# Substitutions in a minibinder against a DUF218 domain-containing protein

The target is a DUF218 domain-containing protein from Candidatus Uhrbacteria bacterium.

Target sequence: MNSRRIEAVTVMFCGPHDNDGMVSFRRVDHAITVANRESSPLLLAGDARRGYDLVLFRIRAIEGGVRDVQNLYHPKANTLSDAGSLARQLLTPRFQQVVEILLVTDSWHMARASCMLAGELARICQGRTFTLVSKDVTIGPTPPEHVLDGELRGKEDYLRGAYGQRAVVQPFGKPSAGRV

Starting binder sequence: MRDPDFGFSARVLTSFVFKGSKGTARELLEFLKKLRKKLKKKGFIIQISSEDDGDERIIRVRIFSNDDDDDD

Computed backbone of the complex, before any changes:
């Protein structure tokens, strides 16, 4: 494997979980399909509060044939922290040559996720150019109204600059105070 | 004379190209236009263009800081 030839990554932003995890695993399966088709690393962004979710997703991705899977942990993940975790990972030597990001998330979330990712890339990866390719998850039930209301609130909060106060991730999962 | 605030790399924070379905791109464009308005007040300039490519839409975005024009 030639790590200096990584020019594309597939990233999944974890969304809301249903009670039995079927919606979450359909997102993972779509991300697996995209990563395998593109022969890219698969980056799984999410939080540690759900405990085993990213571990289970990584196991499923390996079983699905993805050879290079990496979790992007944040202890209290949200869309902003998922975007920030990816942007910081793109600064590491492995990913310095990445020019294409295949973003996997639900179709109803893709506009906000893409916009917030673009914002974090602008803030963190200054001077780099990326192609963001949407890989919407379109198979599954229509999200319930409270999920769509949360999406609208997330857009409003981001526009006000109040979204979820940024946390500085300490090593080994301890969060720091919000923005200053 | 050198001015680090004037350098082209110092003025361009990032650029990106979005590719997606026309529906998703329309939602992104609407959200980006609102964000451009808000960030202009904070000193950012966001240039946005869009074009169709078959069944997909391409949105091109350039983001750079609003700096004083002190290269003169």
């Amino acid at each position: 494997m030639n790590s200096r030839r990584i020019e594309a990554v597939t990233v999944m932003f974890c969304g809301p979980h249903d009670n039995d995890g079927m919606v979450s695993f359909r997102r993972v399966d779509h991300a697996i399909t995209v990563a395998n088709r593109e022969s890219s690393p698969l980056l799984l962004a999410g939080d540690a509060r759900r405990g085993y979710d990213l571990v289970l997703f990584r196991i499923r991705a390996i079983e699905g044939g993805v050879r290079d899977v990496q979790n992007l942990y944040h202890p209290k993940a949200n869309t902003l922290s998922d975007a920030g975790s990816l942007a910081r990972q793109l600064l590491t030597p492995r990913f310095q040559q990445v020019v294409e990001i295949l973003l996997v998330t639900d179709s109803w979330h893709m506009a906000r996720a893409s916009c917030m990712l673009a914002g974090e890339l602008a803030r963190i990866c200054q001077g780099r150019t990326f192609t963001l390719v949407s890989k919407d998850v379109t198979i599954g039930p229509t999200p319930p109204e409270h999920v769509l209301d949360g999406e609208l609130r997330g857009k409003e909060d981001y526009l006000r600059g109040a979204y979820g106060q940024r946390a500085v991730v300490q090593p080994f999962g301890k969060p720091s105070a919000g923005r200053v | 004379m050198r001015d680090p605030d004037f350098g082209f790399s110092a003025r361009v924070l990032t650029s990106f190209v979005f590719k997606g379905s026309k529906g998703t791109a329309r939602e992104l464009l609407e959200f980006l236009k609102k964000l451009r308005k808000k960030l202009k007040k904070k000193g950012f300039i966001i240039q946005i263009s869009s074009e169709d490519d078959g069944d997909e839409r391409i949105i091109r975005v350039r983001i750079f800081s609003n700096d004083d024009d002190d290269d003169d």

All structures here are predicted, and each effect comes from comparing computed interfaces rather than from measurement.

Variant 1. The binder with Leu32 to Lys is predicted to perform far worse against the target than the starting design, which stays as the template. Leu32, in the binder's first helix, rests against target Cys115; with lysine there, the complex cannot be modelled reliably. A charge is probably hard to accommodate at this nonpolar contact.

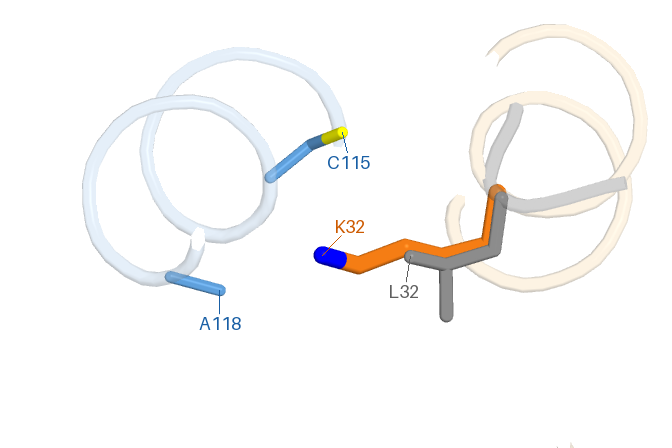
Binder Leu32 to Lys, with the old side chain gray, the new one orange, and target Cys115 and Ala118 blue. Dashes in these pictures mark polar contacts in a single prediction; the text counts only contacts that most of the models share.

Variant 2. Carrying Phe31 to Ile and Leu35 to Lys, the modelled complex appears less stable than the template, and neither is kept. In the binder helix, Phe31 touches target Arg112, Cys115, Lys155, Tyr158 and Leu159. Isoleucine picks up target Ala111 but loses Tyr158 and Leu159, which Lys35 still meets as leucine did. Shorter reach, added charge or both may be responsible.

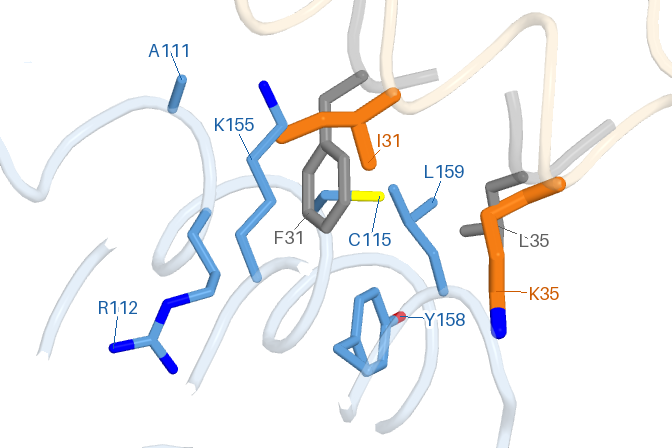
Phe31 to Ile and Leu35 to Lys, with target Ala111, Arg112, Cys115, Lys155, Tyr158 and Leu159.

Variant 3. After Phe31 to Gln and Leu35 to Tyr, the predicted interface is plausibly far less stable, so the template stands. Both original residues lie against target Tyr158 and Leu159, whereas the variant has no dependable placement. Polar groups may suit this hydrophobic patch poorly, though the two effects cannot be separated.

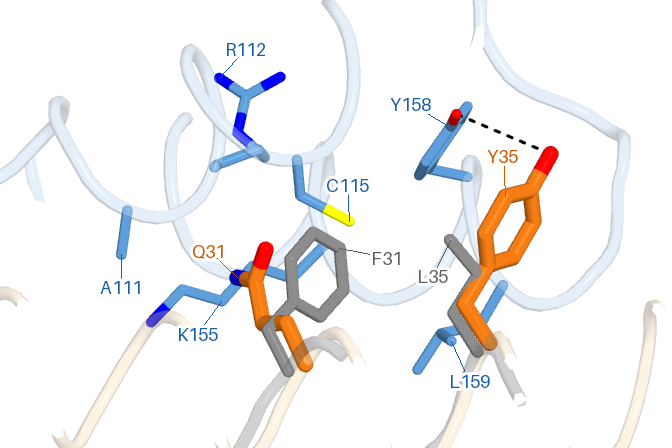
Phe31 to Gln and Leu35 to Tyr, with target Ala111, Arg112, Cys115, Lys155, Tyr158 and Leu159.

Variant 4. Incorporating Phe18 to Tyr is expected to reduce affinity, and the substitution is dropped. Phe18, on the binder's first strand, sits against target Ser114 and Ser134. Tyrosine keeps Ser134 but trades Ser114 for target Met110, which suggests that the extra hydroxyl pushes the ring into a less favorable position.

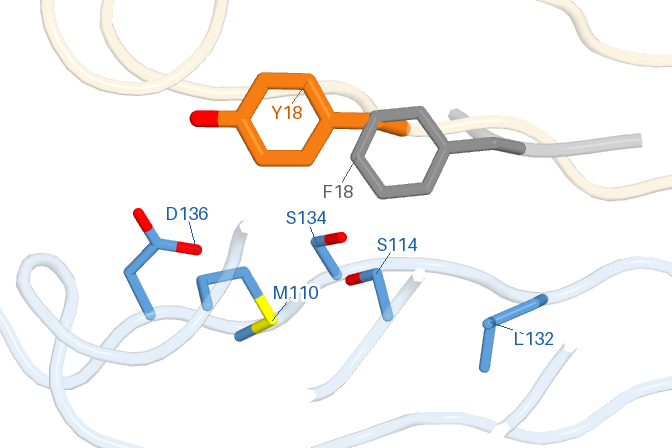
Phe18 to Tyr, with target Met110, Ser114, Leu132, Ser134 and Asp136.

Variant 5. With Phe18 to Gly and Ile63 to Leu, predicted binding comes out far weaker than for the template, which is retained. No reliable bound arrangement emerges. Glycine removes the ring that meets target Ser114 and Ser134 and generally destabilizes strands. Ile63, on the binder's third strand, has no consistent target contact in this template, but its replacement may also contribute.

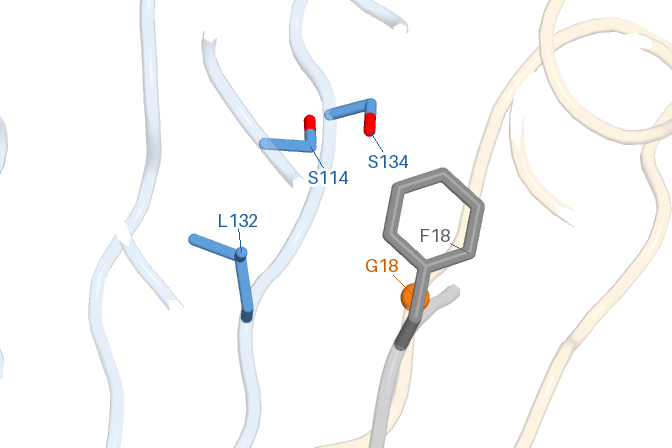
Phe18 to Gly, with target Ser114, Leu132 and Ser134.

Variant 6. If we introduce Val12 to Phe, the prediction is tighter binding, and this variant becomes the template. Val12, on the first strand, makes no lasting target contact, while phenylalanine lies against target Gly127. Binder Ser15 gains a backbone hydrogen bond with target Arg128, and binder Thr14 and Phe16 reach target Leu121 and Phe130, respectively, although binder Val17 loses target Thr131. The ring may cover the exposed backbone at the glycine and help settle the strand pairing.

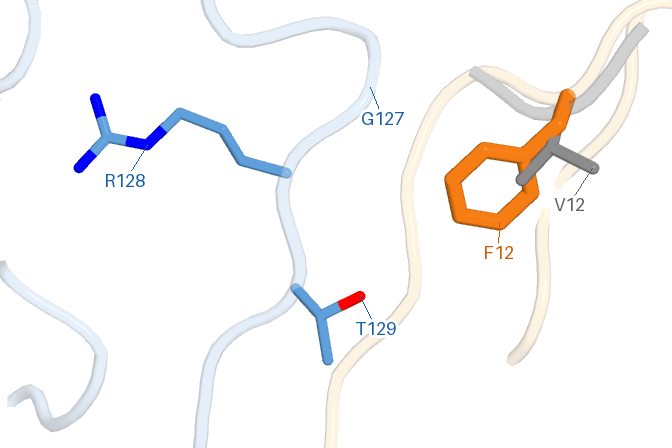
Val12 to Phe, with target Gly127, Arg128 and Thr129.

Variant 7. The form with Glu27 to Tyr and Ile46 to Ala is predicted to perform far worse than the new template and is discarded. Helix position 27 only grazes target Ala111 with either residue. On the second strand, alanine gives up the contact of Ile46 with target Phe172. Binder residues 11 to 13 also lose contacts with target Gln126 and Gly127. Less hydrophobic bulk may unsettle the binder's sheet, but neither substitution is tested alone.

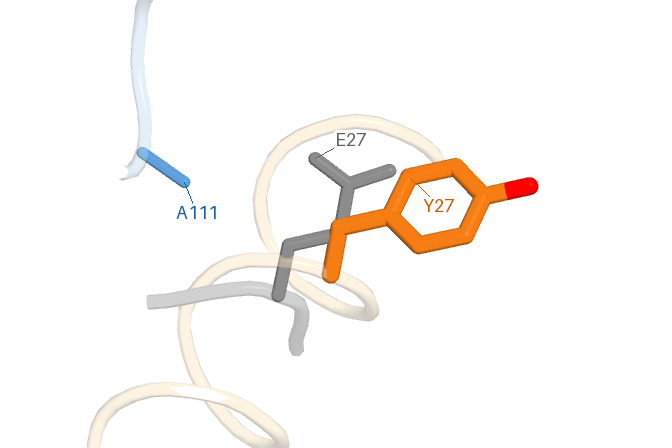
Glu27 to Tyr, with target Ala111.

Variant 8. Carrying Lys19 to Ser and Lys34 to Phe, the computed complex appears less stable than the template, so both are left behind. Serine preserves the first strand's backbone pairing with target Leu132 and Ser134, but loses packing against target Thr131 and a further hydrogen bond to Ser134. Helix position 34 touches target Leu159 either way. The losses at position 19 offer one explanation, without excluding a cost from Phe34.

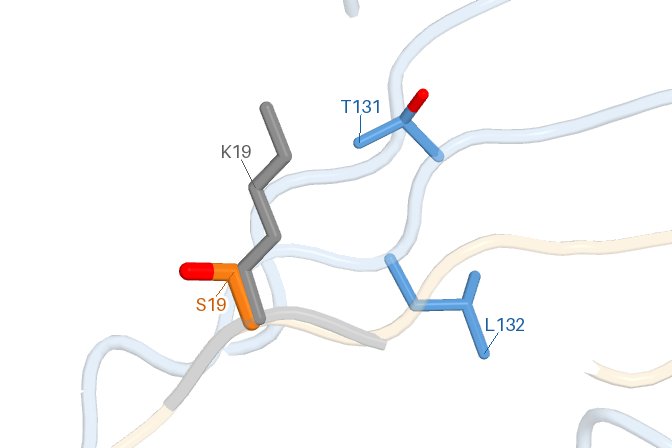
Lys19 to Ser, with target Thr131 and Leu132.

Variant 9. The modelled interface after Ile63 to Glu is plausibly far less stable, and the template is unchanged. In this template, Ile63 reaches from the third strand to target Ala122 and Phe172. Glutamate holds neither, the binder shifts, and binder Leu13 loses its backbone hydrogen bond with target Gly127. These nonpolar surroundings probably disfavor a carboxylate.

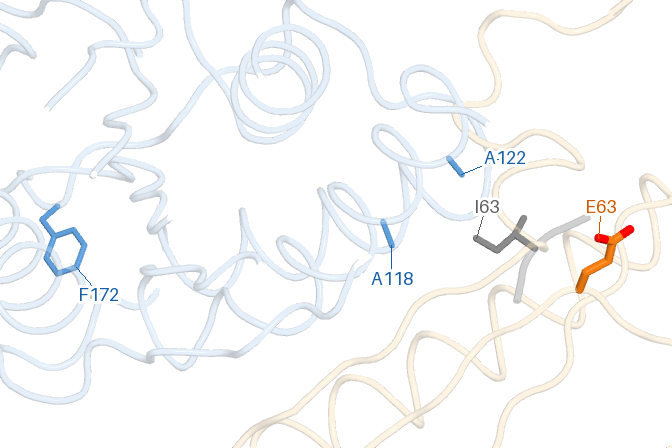
Ile63 to Glu, with target Ala118, Ala122 and Phe172.

Variant 10. Incorporating Ser21 to Gly and Thr24 to Ala is expected to leave affinity about the same, and the pair is not adopted. Glycine removes a binder loop's faint contact with target Ser134 and Asp136. In the helix, Ala24 still meets target Met110 but lacks threonine's hydrogen bond to Asp136. That bond seems dispensable, or is offset by a new contact between binder Phe18 and target Met110.

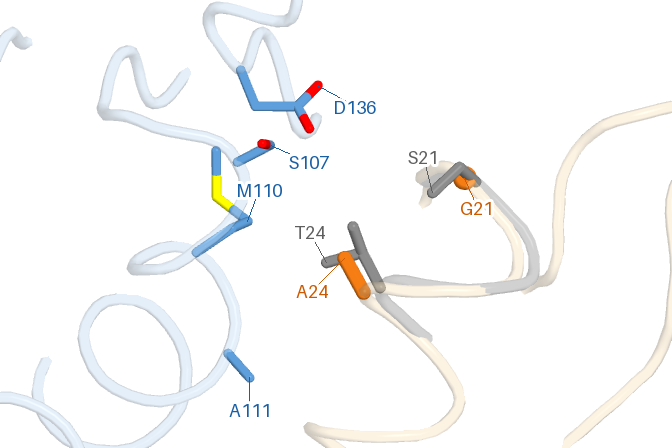
Thr24 to Ala and Ser21 to Gly, with target Ser107, Met110, Ala111 and Asp136.

Variant 11. With Glu27 to Val, computed binding comes out about equal to that of the template, which keeps its glutamate. Valine turns a marginal approach from the binder helix to target Ala111 into direct packing. This small nonpolar contact apparently brings little net benefit.

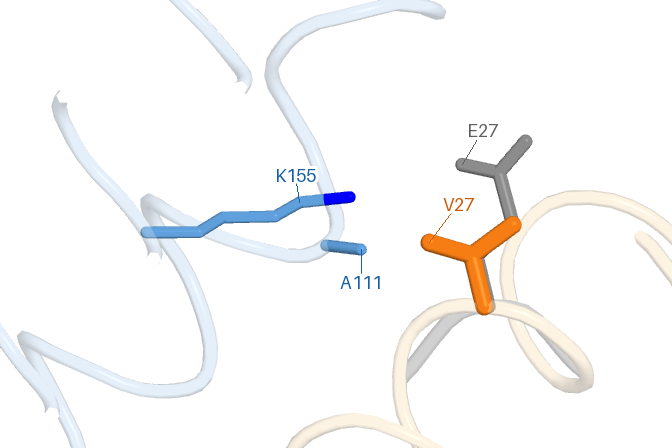
Glu27 to Val, with target Ala111 and Lys155.

Variant 12. If we introduce Leu39 to Glu and Lys42 to Thr, predicted binding holds roughly steady, and the template stays. In the binder helix, Leu39 contacts target Pro171 and Phe172, and Lys42 contacts target Gln170. Neither replacement maintains a target contact, while binder Lys41 gains target Arg160 and binder Ile63 gains target Ala118. The lost contacts may be minor, or the new ones may compensate.

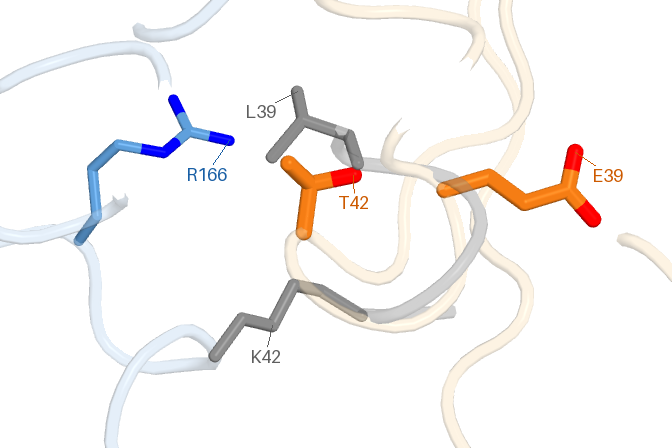
Lys42 to Thr and Leu39 to Glu, with the old binder overlaid on the new pose and target Arg166 drawn.

Variant 13. The form with Phe18 to Ser and Lys42 to Glu is predicted to perform worse than the template and is set aside. Phe18 fits against target Ser114, Leu132 and Ser134, whereas serine only brushes the latter two. Glu42 loses target Gln170. Since that contact also disappears in variant 12 without evident cost, the missing ring is the likelier cause, though the charge reversal could matter too.

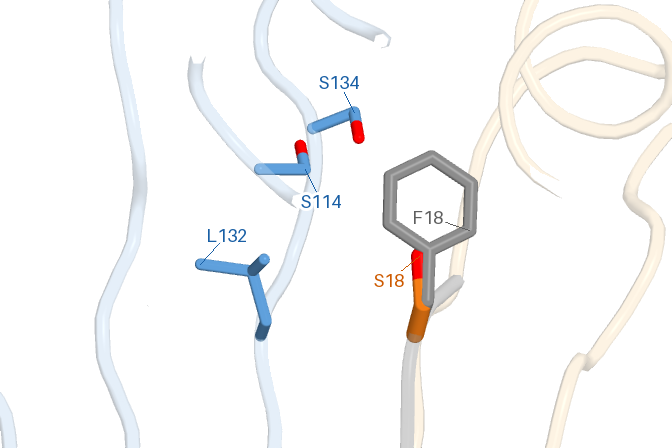
Phe18 to Ser, with target Ser114, Leu132 and Ser134.

Variant 14. Carrying Arg11 to Leu and Val17 to Ile, the modelled complex appears about as stable as the template, and neither goes forward. On the first strand, Leu11 lacks arginine's hydrogen bond to target Gln126. Ile17 retains the backbone bonds to target Phe130 and Leu132 and adds contact with target Thr131. The effects may cancel, or both may be small.

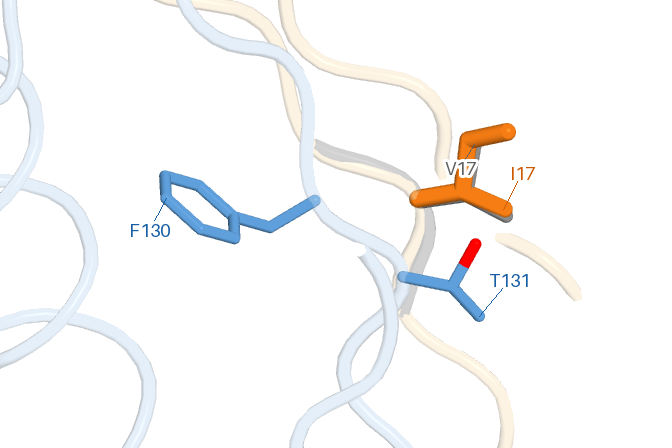
Val17 to Ile, with target Phe130 and Thr131.

Variant 15. After Phe16 to Met and Phe31 to Met, the predicted interface is plausibly more stable, and both enter the template. On the strand, Met16 keeps target Ala118 and exchanges target Phe130 for Leu132. In the helix, Met31 keeps target Arg112, Cys115, Lys155 and Leu159 but loses Tyr158. Flexible nonpolar chains may fit more comfortably than rigid rings, but the contacts do not clearly explain the gain or show which substitution supplies it.

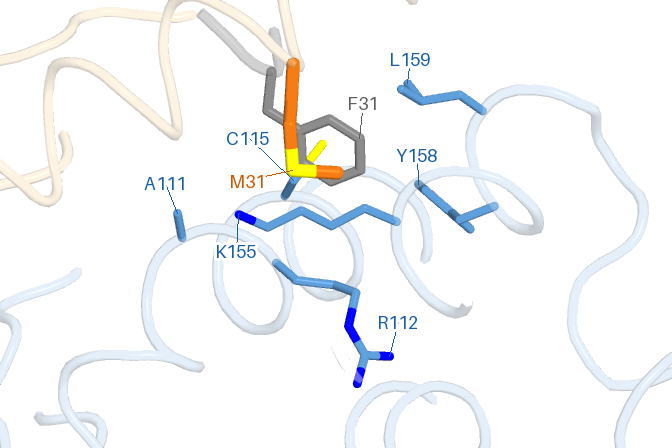
Phe31 to Met, with target Ala111, Arg112, Cys115, Lys155, Tyr158 and Leu159.

Variant 16. Incorporating Asp3 to Asn is not expected to alter affinity appreciably, so Asp3 remains. The position lies in a loop near the binder's amino terminus, where neither residue has a persistent target contact, which probably explains why removing the charge matters little.

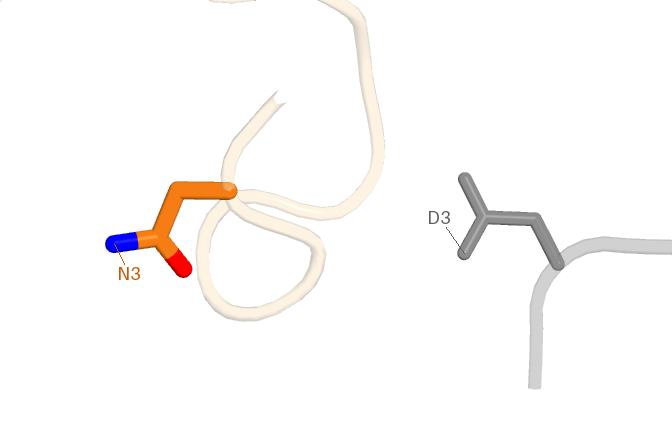
Asp3 to Asn, with the old binder overlaid on the new pose and no target residue near enough to draw.

The best design overall is variant 15, which carries Val12 to Phe, Phe16 to Met and Phe31 to Met and is predicted to bind far better than the starting design.

Final binder sequence: MRDPDFGFSARFLTSMVFKGSKGTARELLEMLKKLRKKLKKKGFIIQISSEDDGDERIIRVRIFSNDDDDDD

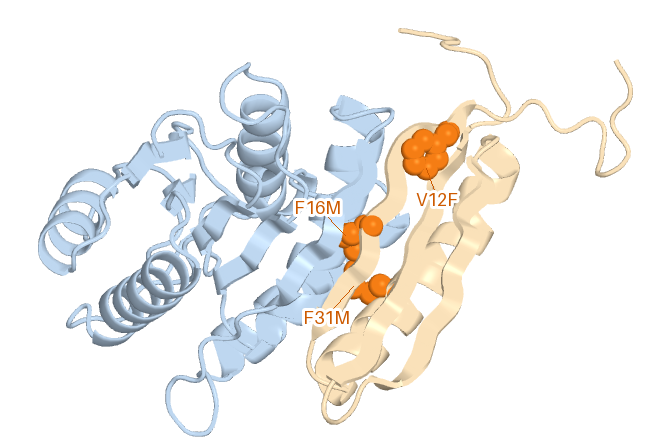
The whole final complex, with the target pale blue, the binder pale orange, and side chains that differ from the start as orange spheres.

The predictions favor a binder whose first strand, residues 11 to 19, pairs through its backbone along target Gly127 to Ser134. On that strand they favor phenylalanine at position 12, over target Gly127, and at position 18, against target Ser114, Leu132 and Ser134. The long side chain of Lys19, beside target Thr131, may also be worth keeping.

The binder helix supplies the other main surface, with nonpolar residues at positions 28, 31 and 35 facing the target helices around Cys115 and Leu159. Methionines at binder positions 16 and 31 are favored as a pair, and positions 32, 63 and possibly 46 are best left bulky and hydrophobic. Binder positions 3, 11, 17, 21, 24, 39 and 42 tolerate some change, and position 27 accepts valine. The predictions argue against lysine at 32, glutamate at 63 and tyrosine at 18. Less certainly, because these come only in paired substitutions, they also disfavor small residues at 18, shorter or polar residues at 31, and polar groups at 35.